Mutating a minibinder against a Bacillota nucleotidyltransferase domain

The target is a nucleotidyltransferase domain from Bacillota: MPDRIHNIIYQFSQQLKDIMESKLTKVIVYGSYARGDYNSSSDVDVMILVKMSDNEIKKIENQVYDLAFDIEMDTGVDISPIIKNEEQYEYWLDTLPFYKNIHEEGVIVNG

The starting design is a 67-residue minibinder: PTEAEIQASVQEGTRIIEESLRAGIPFKDTRKILSAKVVSGIWSREAVRETMAVLFKAKEAAEDAAQ

Modelled complex:
């Protein structure tokens, strides 16, 4: 993962802490940027793990999307965020291929 | 830009998203169409921000249905 992308996602994670505080537990880059097979048109896939219920996530998800969009406008880097409850992620980690792949190949930027 | 102008931009942006989904246009191509509207000055950043949130939610719903 290029240093520029790591720094941008770290900045994103710091701004996420302003929204979520102690409820933000991990920020994980996955997909092509984590594997190293990205190209110039690839977005940066970001898993955001939180100590929040689905209802709590719904209340703040638009703020996360706004932040991702602002970074796109400022840097040209397309962030594709997904917000999931940490306990649910850990519960399904060995069962769902999507979560297993993130765990195996993901790069923890914060957490 | 007035509130009515912002609302009209959001309505048009939502229509673009719906048409793109029906046509099978990839999420990242639709995203670039919307952000280009801000770069060209046609739409305000505020109007595209609301539309972009609609797009992210539509993408998540499609991915959940595919699981």
């Amino acid at each position: 993962m290029p240093d520029r992308i790591h720094n941008i996602i770290y900045q994103f994670s710091q701004q996420l802490k302003d929204i979520m505080e102690s409820k933000l537990t991990k920020v994980i880059v996955y997909g092509s940027y984590a594997r190293g097979d990205y190209n110039s048109s690839s977005d940066v896939d970001v898993m955001i793990l939180v100590k929040m219920s689905d209802n709590e996530i719904k209340k703040i998800e638009n703020q996360v999307y706004d932040l991702a969009f602002d970074i796109e406008m400022d840097t040209g880097v397309d962030i594709s965020p997904i917000i999931k409850n940490e306990e649910q992620y850990e519960y399904w980690l060995d069962t769902l291929p999507f979560y297993k792949n993130i765990h195996e190949e993901g790069v923890i930027v914060n957490g | 830009p007035t509130e009515a102008e912002i609302q009209a931009s959001v309505q048009e942006g939502t229509r673009i998203i719906e048409e793109s989904l029906r046509a099978g246009i990839p999420f990242k191509d639709t995203r670039k169409i919307l952000s280009a509207k801000v770069v060209s000055g046609i739409w305000s950043r505020e109007a595209v921000r609301e539309t972009m949130a609609v797009l992210f939610k539509a993408k998540e719903a499609a991915e959940d249905a595919a699981q």

The site on the target includes a helical face where Tyr65, Phe69 and Met73 lie among the acidic Asp66, Asp70, Glu72 and Asp74. Beside it, Asp78 leads into a strand carrying Ile79, Ser80 and Pro81. The binder meets this surface with its second and third helices.

Every structure and binding outcome here is a computational prediction, not an assay result. Each mutant changes one binder residue in the running best, initially the starting design, and is compared with it.

Q: What verdict would you give phenylalanine 56 to aspartate for binding the target?

A: Unfavourable; predicted binding falls sharply. Phe56, on the binder's third helix, rests against the target's Tyr65 and Pro81. The mutant has no reliable docked structure, probably because a small, charged side chain is a poor partner for those rings.

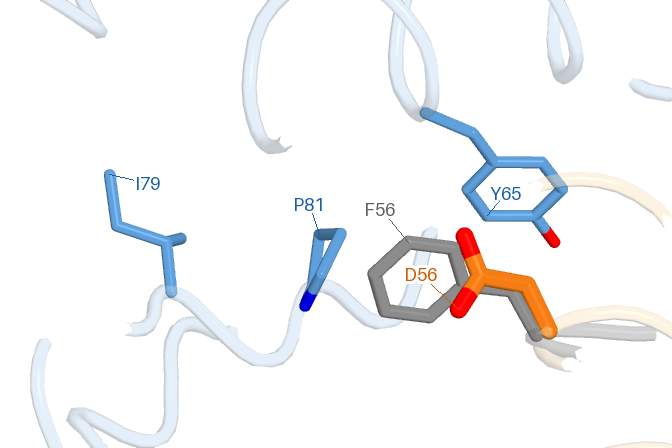
Phenylalanine 56 (gray) to aspartate (orange), overlaid on the earlier pose, with target Tyr65, Ile79 and Pro81 in blue. Only one of the repeated predictions is pictured each time, with dashes for its possible hydrogen bonds; only those that persist from model to model count as bonds in the text.

Q: Gain, loss or no change from phenylalanine 56 to tryptophan?

A: A large predicted loss. Tryptophan is still aromatic, yet the binder can no longer be placed with confidence. The space by the target's Tyr65 and Pro81 may be too tight for a double ring.

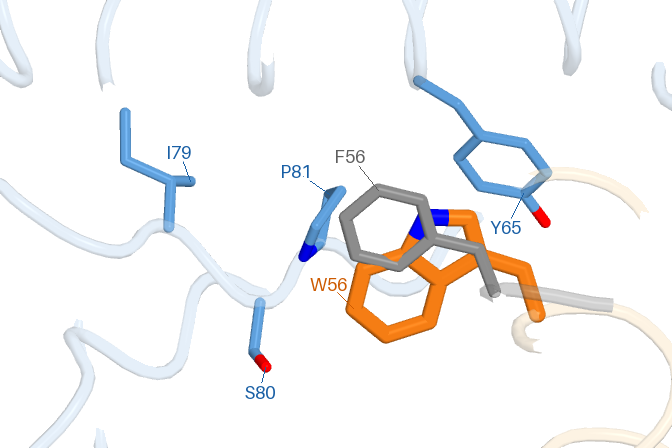
Phenylalanine 56 to tryptophan, with target Tyr65, Ile79, Ser80 and Pro81.

Q: What does lysine 59 to leucine do to the binder's affinity for the target?

A: It lowers predicted affinity steeply. Lys59, on the binder's third helix, hydrogen-bonds to the target's Ser80. Leucine's side chain cannot make that bond, and no dependable binding arrangement emerges.

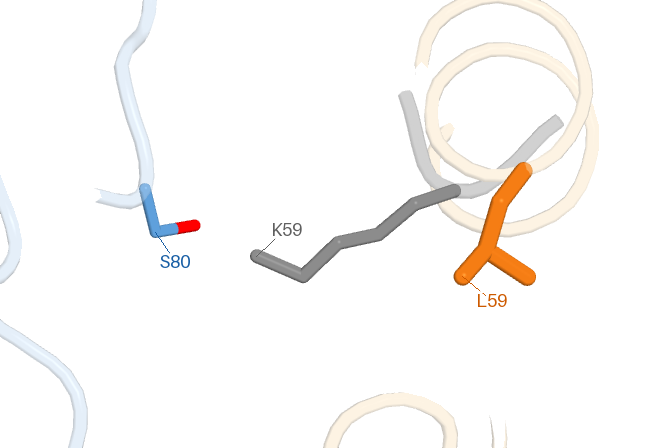
Lysine 59 to leucine, overlaid on the earlier pose, with target Ser80.

Q: Would lysine 59 to methionine be a step backward for this binder?

A: Yes, modelled binding worsens greatly, and the placement is again uncertain. Methionine is long and flexible like lysine, which suggests that the charged amino tip is what matters near the target's Ser80.

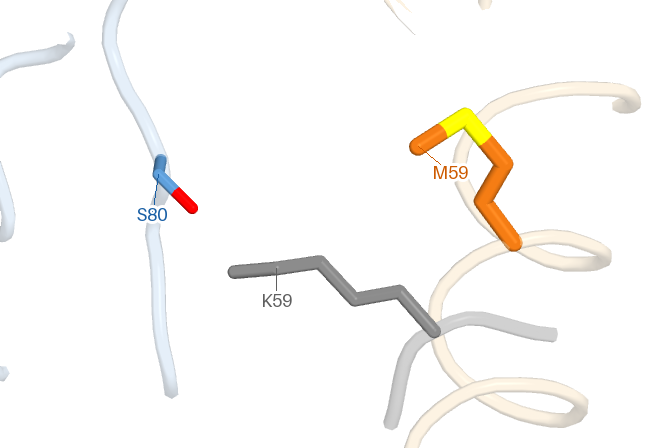
Lysine 59 to methionine, overlaid on the earlier pose, with target Ser80.

Q: I only have budget for mutants that improve binding. Does arginine 49 to asparagine qualify?

A: It doesn't; predicted binding drops a long way. Arg49, on the binder's third helix, lies against the target's Asp66 and Phe69 and forms a salt bridge with Asp70. The mutant docks unconvincingly, perhaps because asparagine has neither the reach nor the charge.

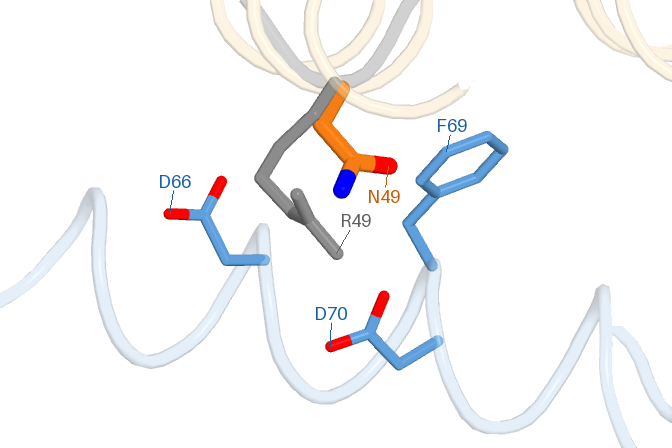
Arginine 49 to asparagine, overlaid on the earlier pose, with target Asp66, Phe69 and Asp70.

Q: What is your verdict on arginine 49 to glutamate?

A: Strongly unfavourable for computed binding, with no trustworthy complex to inspect. Glutamate would bring a negative charge close to the target's Asp66 and Asp70, probably turning attraction into repulsion.

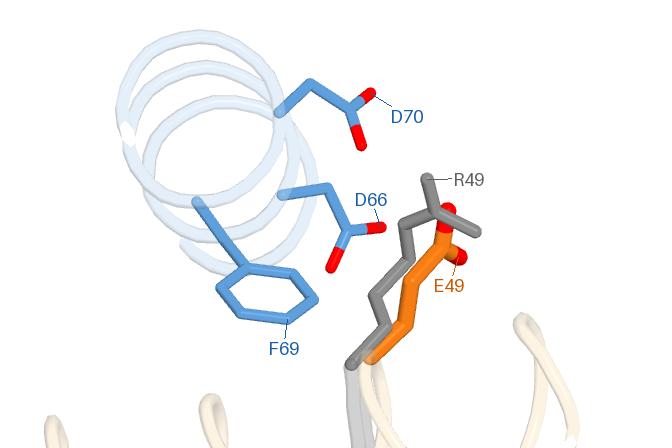
Arginine 49 to glutamate, overlaid on the earlier pose, with target Asp66, Phe69 and Asp70.

Q: Gain, loss or no change from arginine 49 to leucine?

A: A heavy predicted loss, and the binder's position is unresolved. Leucine could in principle suit the target's Phe69, but it cannot pair with Asp70. Hydrophobic character alone seems insufficient here.

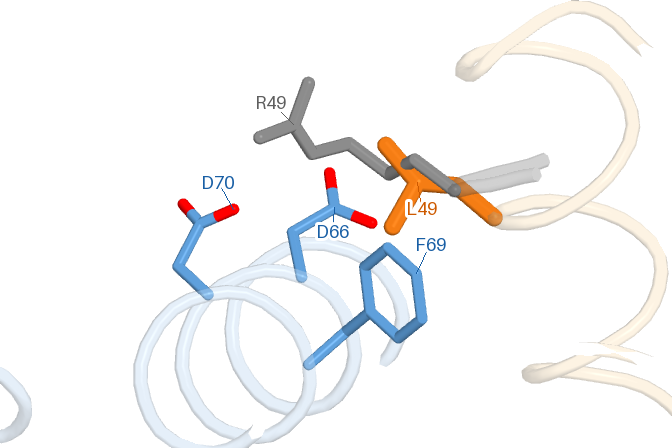
Arginine 49 to leucine, with target Asp66, Phe69 and Asp70.

Q: What does arginine 31 to tyrosine do to affinity?

A: It lowers expected affinity sharply. Arg31, on the binder's second helix, forms a salt bridge with the target's Glu72, touches Asp78 and hydrogen-bonds to the backbone of Ile79. A bulky tyrosine ring may fit this polar spot badly, though the mutant's structure is too uncertain to tell.

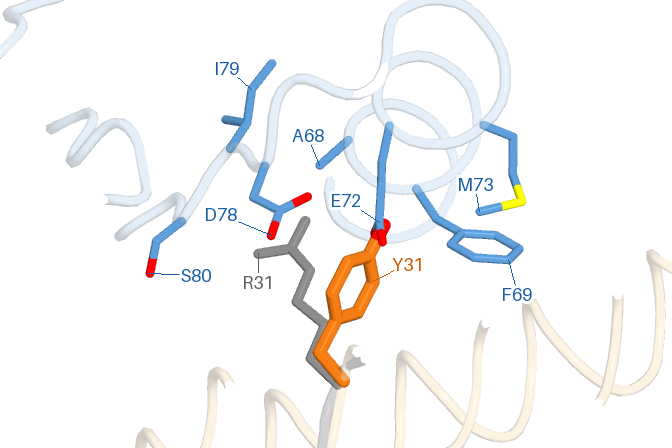
Arginine 31 to tyrosine, overlaid on the earlier pose, with target Glu72, Asp78 and Ile79.

Q: Would alanine 53 to arginine be a step backward?

A: No, a large step forward in predicted binding. Ala53, on the binder's third helix, only grazes the target's Asn62 and Tyr65. Arginine settles against Asn62 and forms a salt bridge with target Asp66, so its length and charge appear to suit this acidic helix. The binder's Arg31 also gains a salt bridge with target Asp43. This mutant becomes the running best.

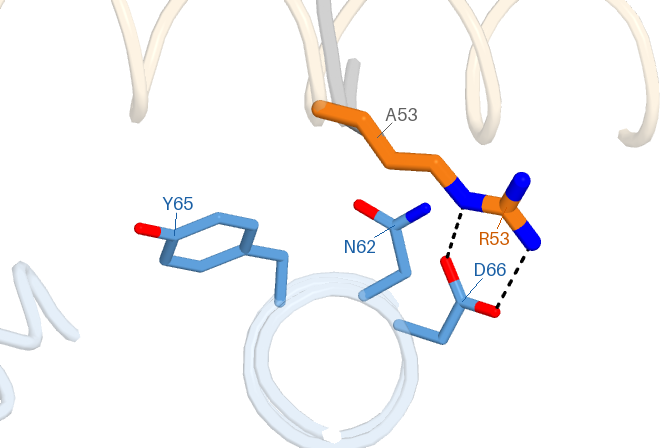
Alanine 53 to arginine, with target Asn62, Tyr65 and Asp66.

Q: On a budget for improvements only, does arginine 53 to leucine qualify?

A: It doesn't; computed binding falls steeply. Leucine touches the target's Asn62, Tyr65 and Asp66 but makes no salt bridge. The binder's Arg49 picks up a bridge to target Asp66, while its Arg31 and Lys59 lose their links to target Asp43 and Ser80, respectively. Filling the space at position 53 is apparently not enough without the charge.

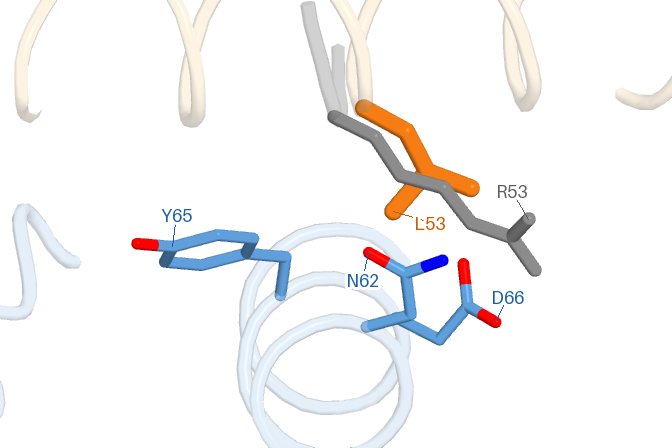
Arginine 53 to leucine, with target Asn62, Tyr65 and Asp66.

Q: What verdict would you give arginine 45 to leucine?

A: Unfavourable; predicted binding goes down. In the running best, Arg45 on the third helix lies across the target's Phe69 and Met73 and pairs with Asp70. Leucine keeps only the Phe69 contact, and the binder's Val38 also parts from target Met73. The lost charge and packing probably both contribute.

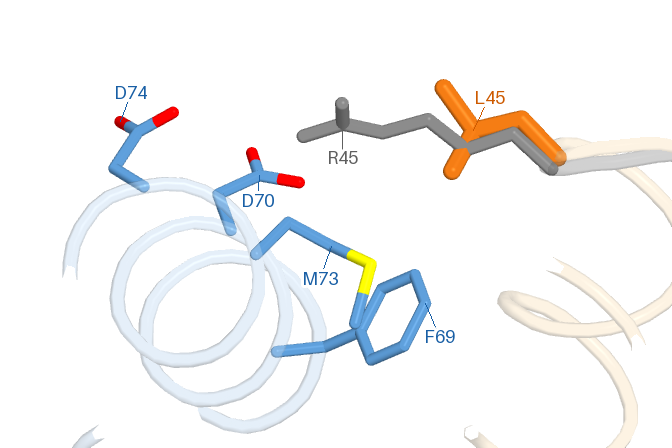
Arginine 45 to leucine, with target Phe69, Asp70, Met73 and Asp74.

Q: Gain, loss or no change from phenylalanine 56 to methionine?

A: A loss in modelled binding. Methionine stays against the target's Tyr65 but gives up Pro81. Together with the aspartate and tryptophan mutants, this suggests that a phenyl ring has the size and shape to span both.

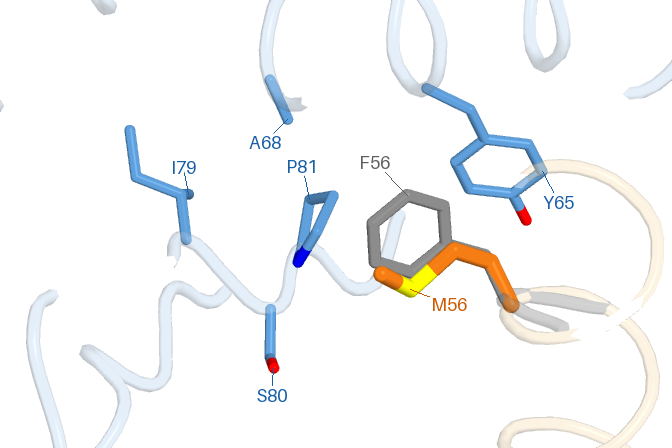
Phenylalanine 56 to methionine, with target Tyr65, Ile79 and Pro81.

Q: What does glutamine 67 to leucine do to affinity?

A: Nothing meaningful; predicted affinity holds steady. Gln67, at the binder's tail end, only brushes the target's Leu96 and Phe98. Leucine makes fuller contact with both, but packing from a potentially mobile terminus may be worth little. The running best keeps glutamine.

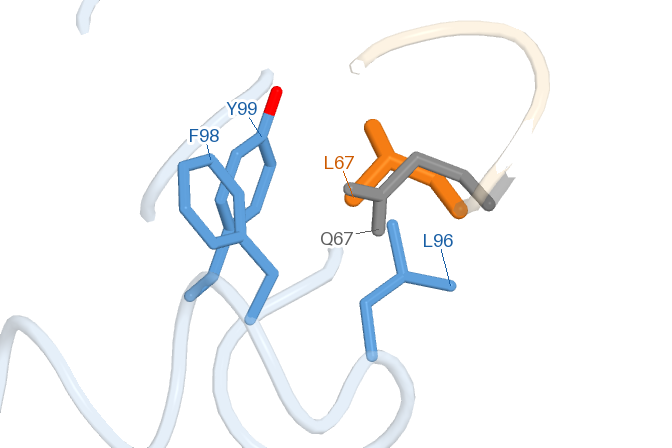
Glutamine 67 to leucine, with target Leu96, Phe98 and Tyr99.

Q: Would arginine 31 to lysine set this binder back?

A: Yes, predicted binding is far worse. Lysine keeps the salt bridge with the target's Glu72 and adds one with Asp78, but loses the Asp43 bridge and the Ile79 backbone bond. The binder's Lys59 also loses its hydrogen bond to target Ser80. Positive charge alone does not seem to satisfy position 31.

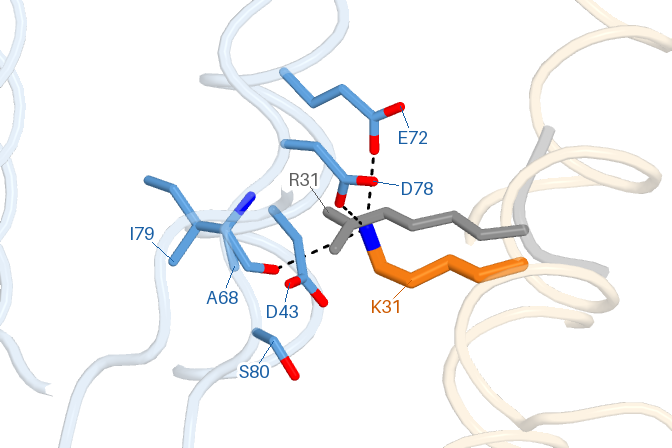
Arginine 31 to lysine, with target Asp43, Glu72, Asp78 and Ile79.

Q: If I can only pay for better binders, does arginine 31 to histidine qualify?

A: It qualifies; predicted binding goes up. Histidine hydrogen-bonds to the target's Glu72 and stays against Asp78. Like lysine, it gives up target Asp43 and Ile79, so those links are apparently dispensable. Further off, the binder's Glu60 trades a hydrogen bond with target Tyr65 for contact with Ile82 and Lys84, and binder Glu63 meets target Phe98.

A compact polar ring may seat the binder better than arginine, lysine or the larger tyrosine, though the contacts do not settle the reason. His31 joins Arg53 in the running best.

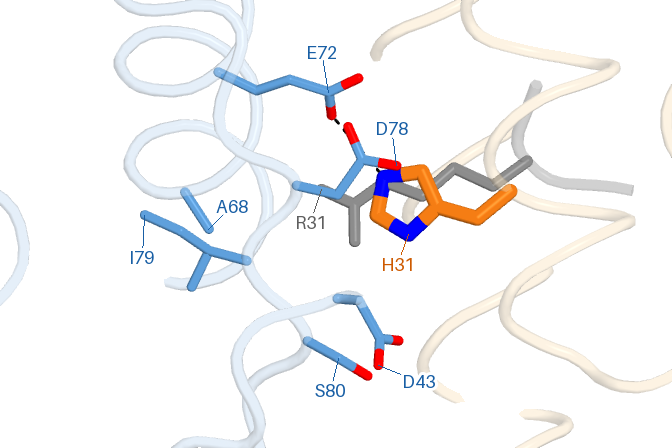
Arginine 31 to histidine, with target Asp43, Glu72, Asp78 and Ile79.

Q: What is the verdict on arginine 49 to lysine?

A: Neutral; computed binding is flat. Lysine preserves the contacts with the target's Asp66 and Phe69 and the salt bridge with Asp70, although the binder's Arg45 slips off Phe69. Either long, positive side chain seems to serve, and the running best keeps arginine.

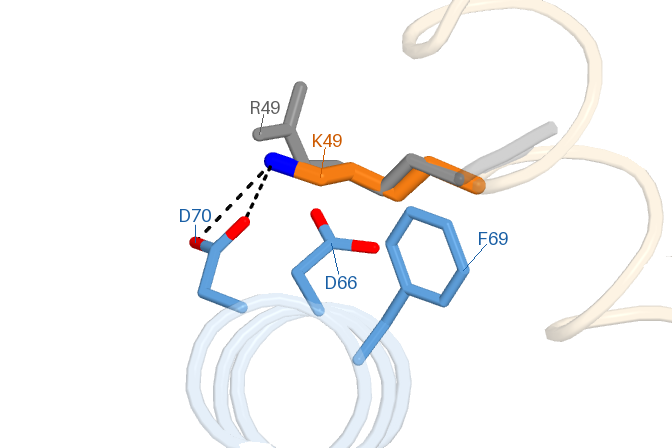
Arginine 49 to lysine, with target Asp66, Phe69 and Asp70.

Q: Gain, loss or no change from arginine 49 to asparagine, now that the binder carries His31 and Arg53?

A: A large predicted loss, again without a credible docked structure. The improvements elsewhere apparently cannot replace a long, positive side chain reaching the target's Asp70.

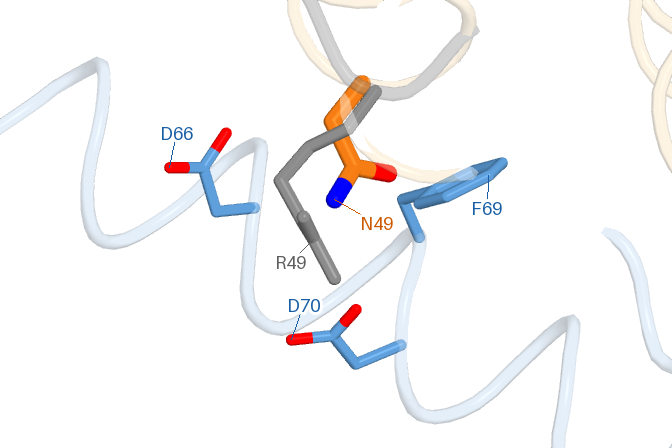
Arginine 49 to asparagine, overlaid on the running best's pose, with target Asp66, Phe69 and Asp70.

Q: What does methionine 52 to phenylalanine do to affinity?

A: It lowers modelled affinity greatly. Met52, on the binder's third helix, leans on the target's Phe69. Phenylalanine keeps that contact and adds target Glu72, which the binder's His31 now also presses against, and binder Glu60 regains its hydrogen bond to target Tyr65. These added contacts do not explain the drop, although a rigid ring might crowd a spot where methionine can bend.

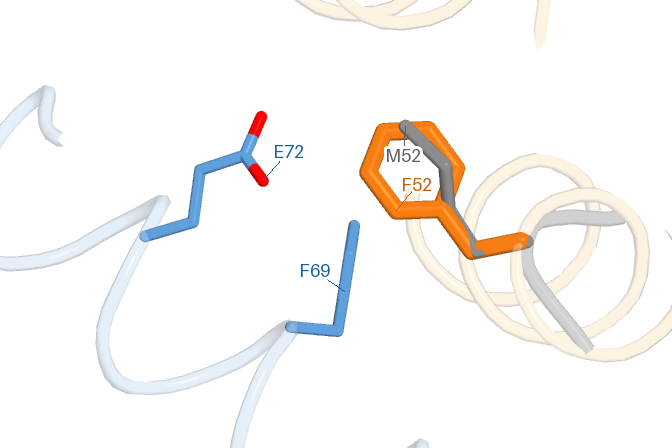
Methionine 52 to phenylalanine, with target Phe69 and Glu72.

Q: Would valine 48 to glycine be a step backward?

A: No, a step forward in predicted binding. Val48, on the binder's third helix, sits against the target's Phe69, which glycine scarcely reaches. The binder's Val38 now meets Phe69, its Val39 meets target Met73, and its Arg45 leaves Phe69 and gains a salt bridge with target Asp74. Binder Glu60 loses its packing against target Ile82 and Lys84.

Glycine usually destabilises a helix, but here removing a side chain may let the second helix settle closer to the target. The mutation is carried forward.

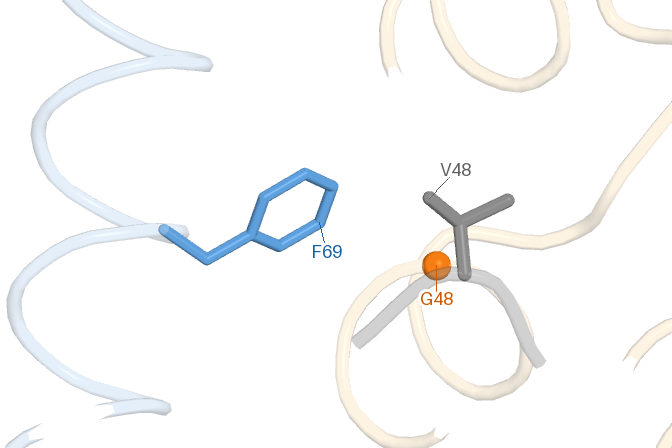
Valine 48 to glycine, with target Phe69.

The best design overall combines alanine 53 to arginine, arginine 31 to histidine and valine 48 to glycine. It has a confidently modelled interface and is predicted to bind far better than the starting design.

Its sequence is: PTEAEIQASVQEGTRIIEESLRAGIPFKDTHKILSAKVVSGIWSREAGRETMRVLFKAKEAAEDAAQ

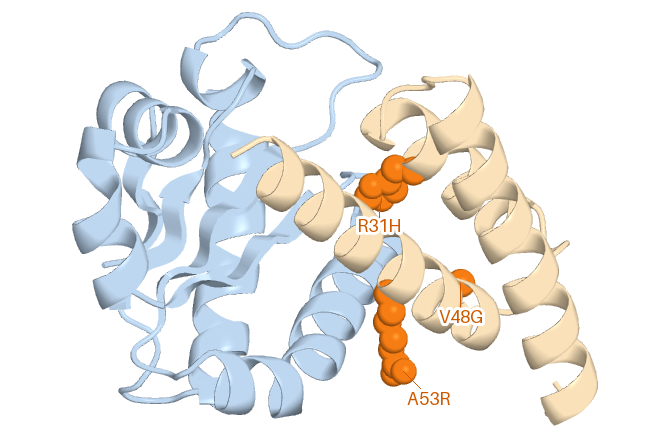
The whole final complex, with the target pale blue, the binder pale orange and the side chains that differ from the start as orange spheres.

So what does this target want from a binder? The predictions favour a closely fitted hydrophobic centre, with binder Phe56 spanning target Tyr65 and Pro81, and flexible binder Met52 against target Phe69. They prefer glycine to valine at binder position 48, with the binder's Val38 and Val39 covering the target's Phe69 and Met73 patch.

Around that centre, they favour long, positive side chains on the binder: Arg53 facing target Asp66, arginine or lysine at 49 facing target Asp70, Arg45 facing target Asp74, and Lys59 reaching target Ser80 and, in the final model, Asp45. Binder position 31 is the exception, where histidine hydrogen-bonded to target Glu72 fares best of the residues tried.

The changes predicted to hurt the binder are swapping the positive residues at 45, 49, 53 or 59 for hydrophobic ones, putting asparagine or glutamate at 49, using lysine or tyrosine at 31, adding a phenyl ring at 52, and replacing Phe56 with something charged, larger or more flexible. Extra contacts alone are no sign of stronger predicted binding.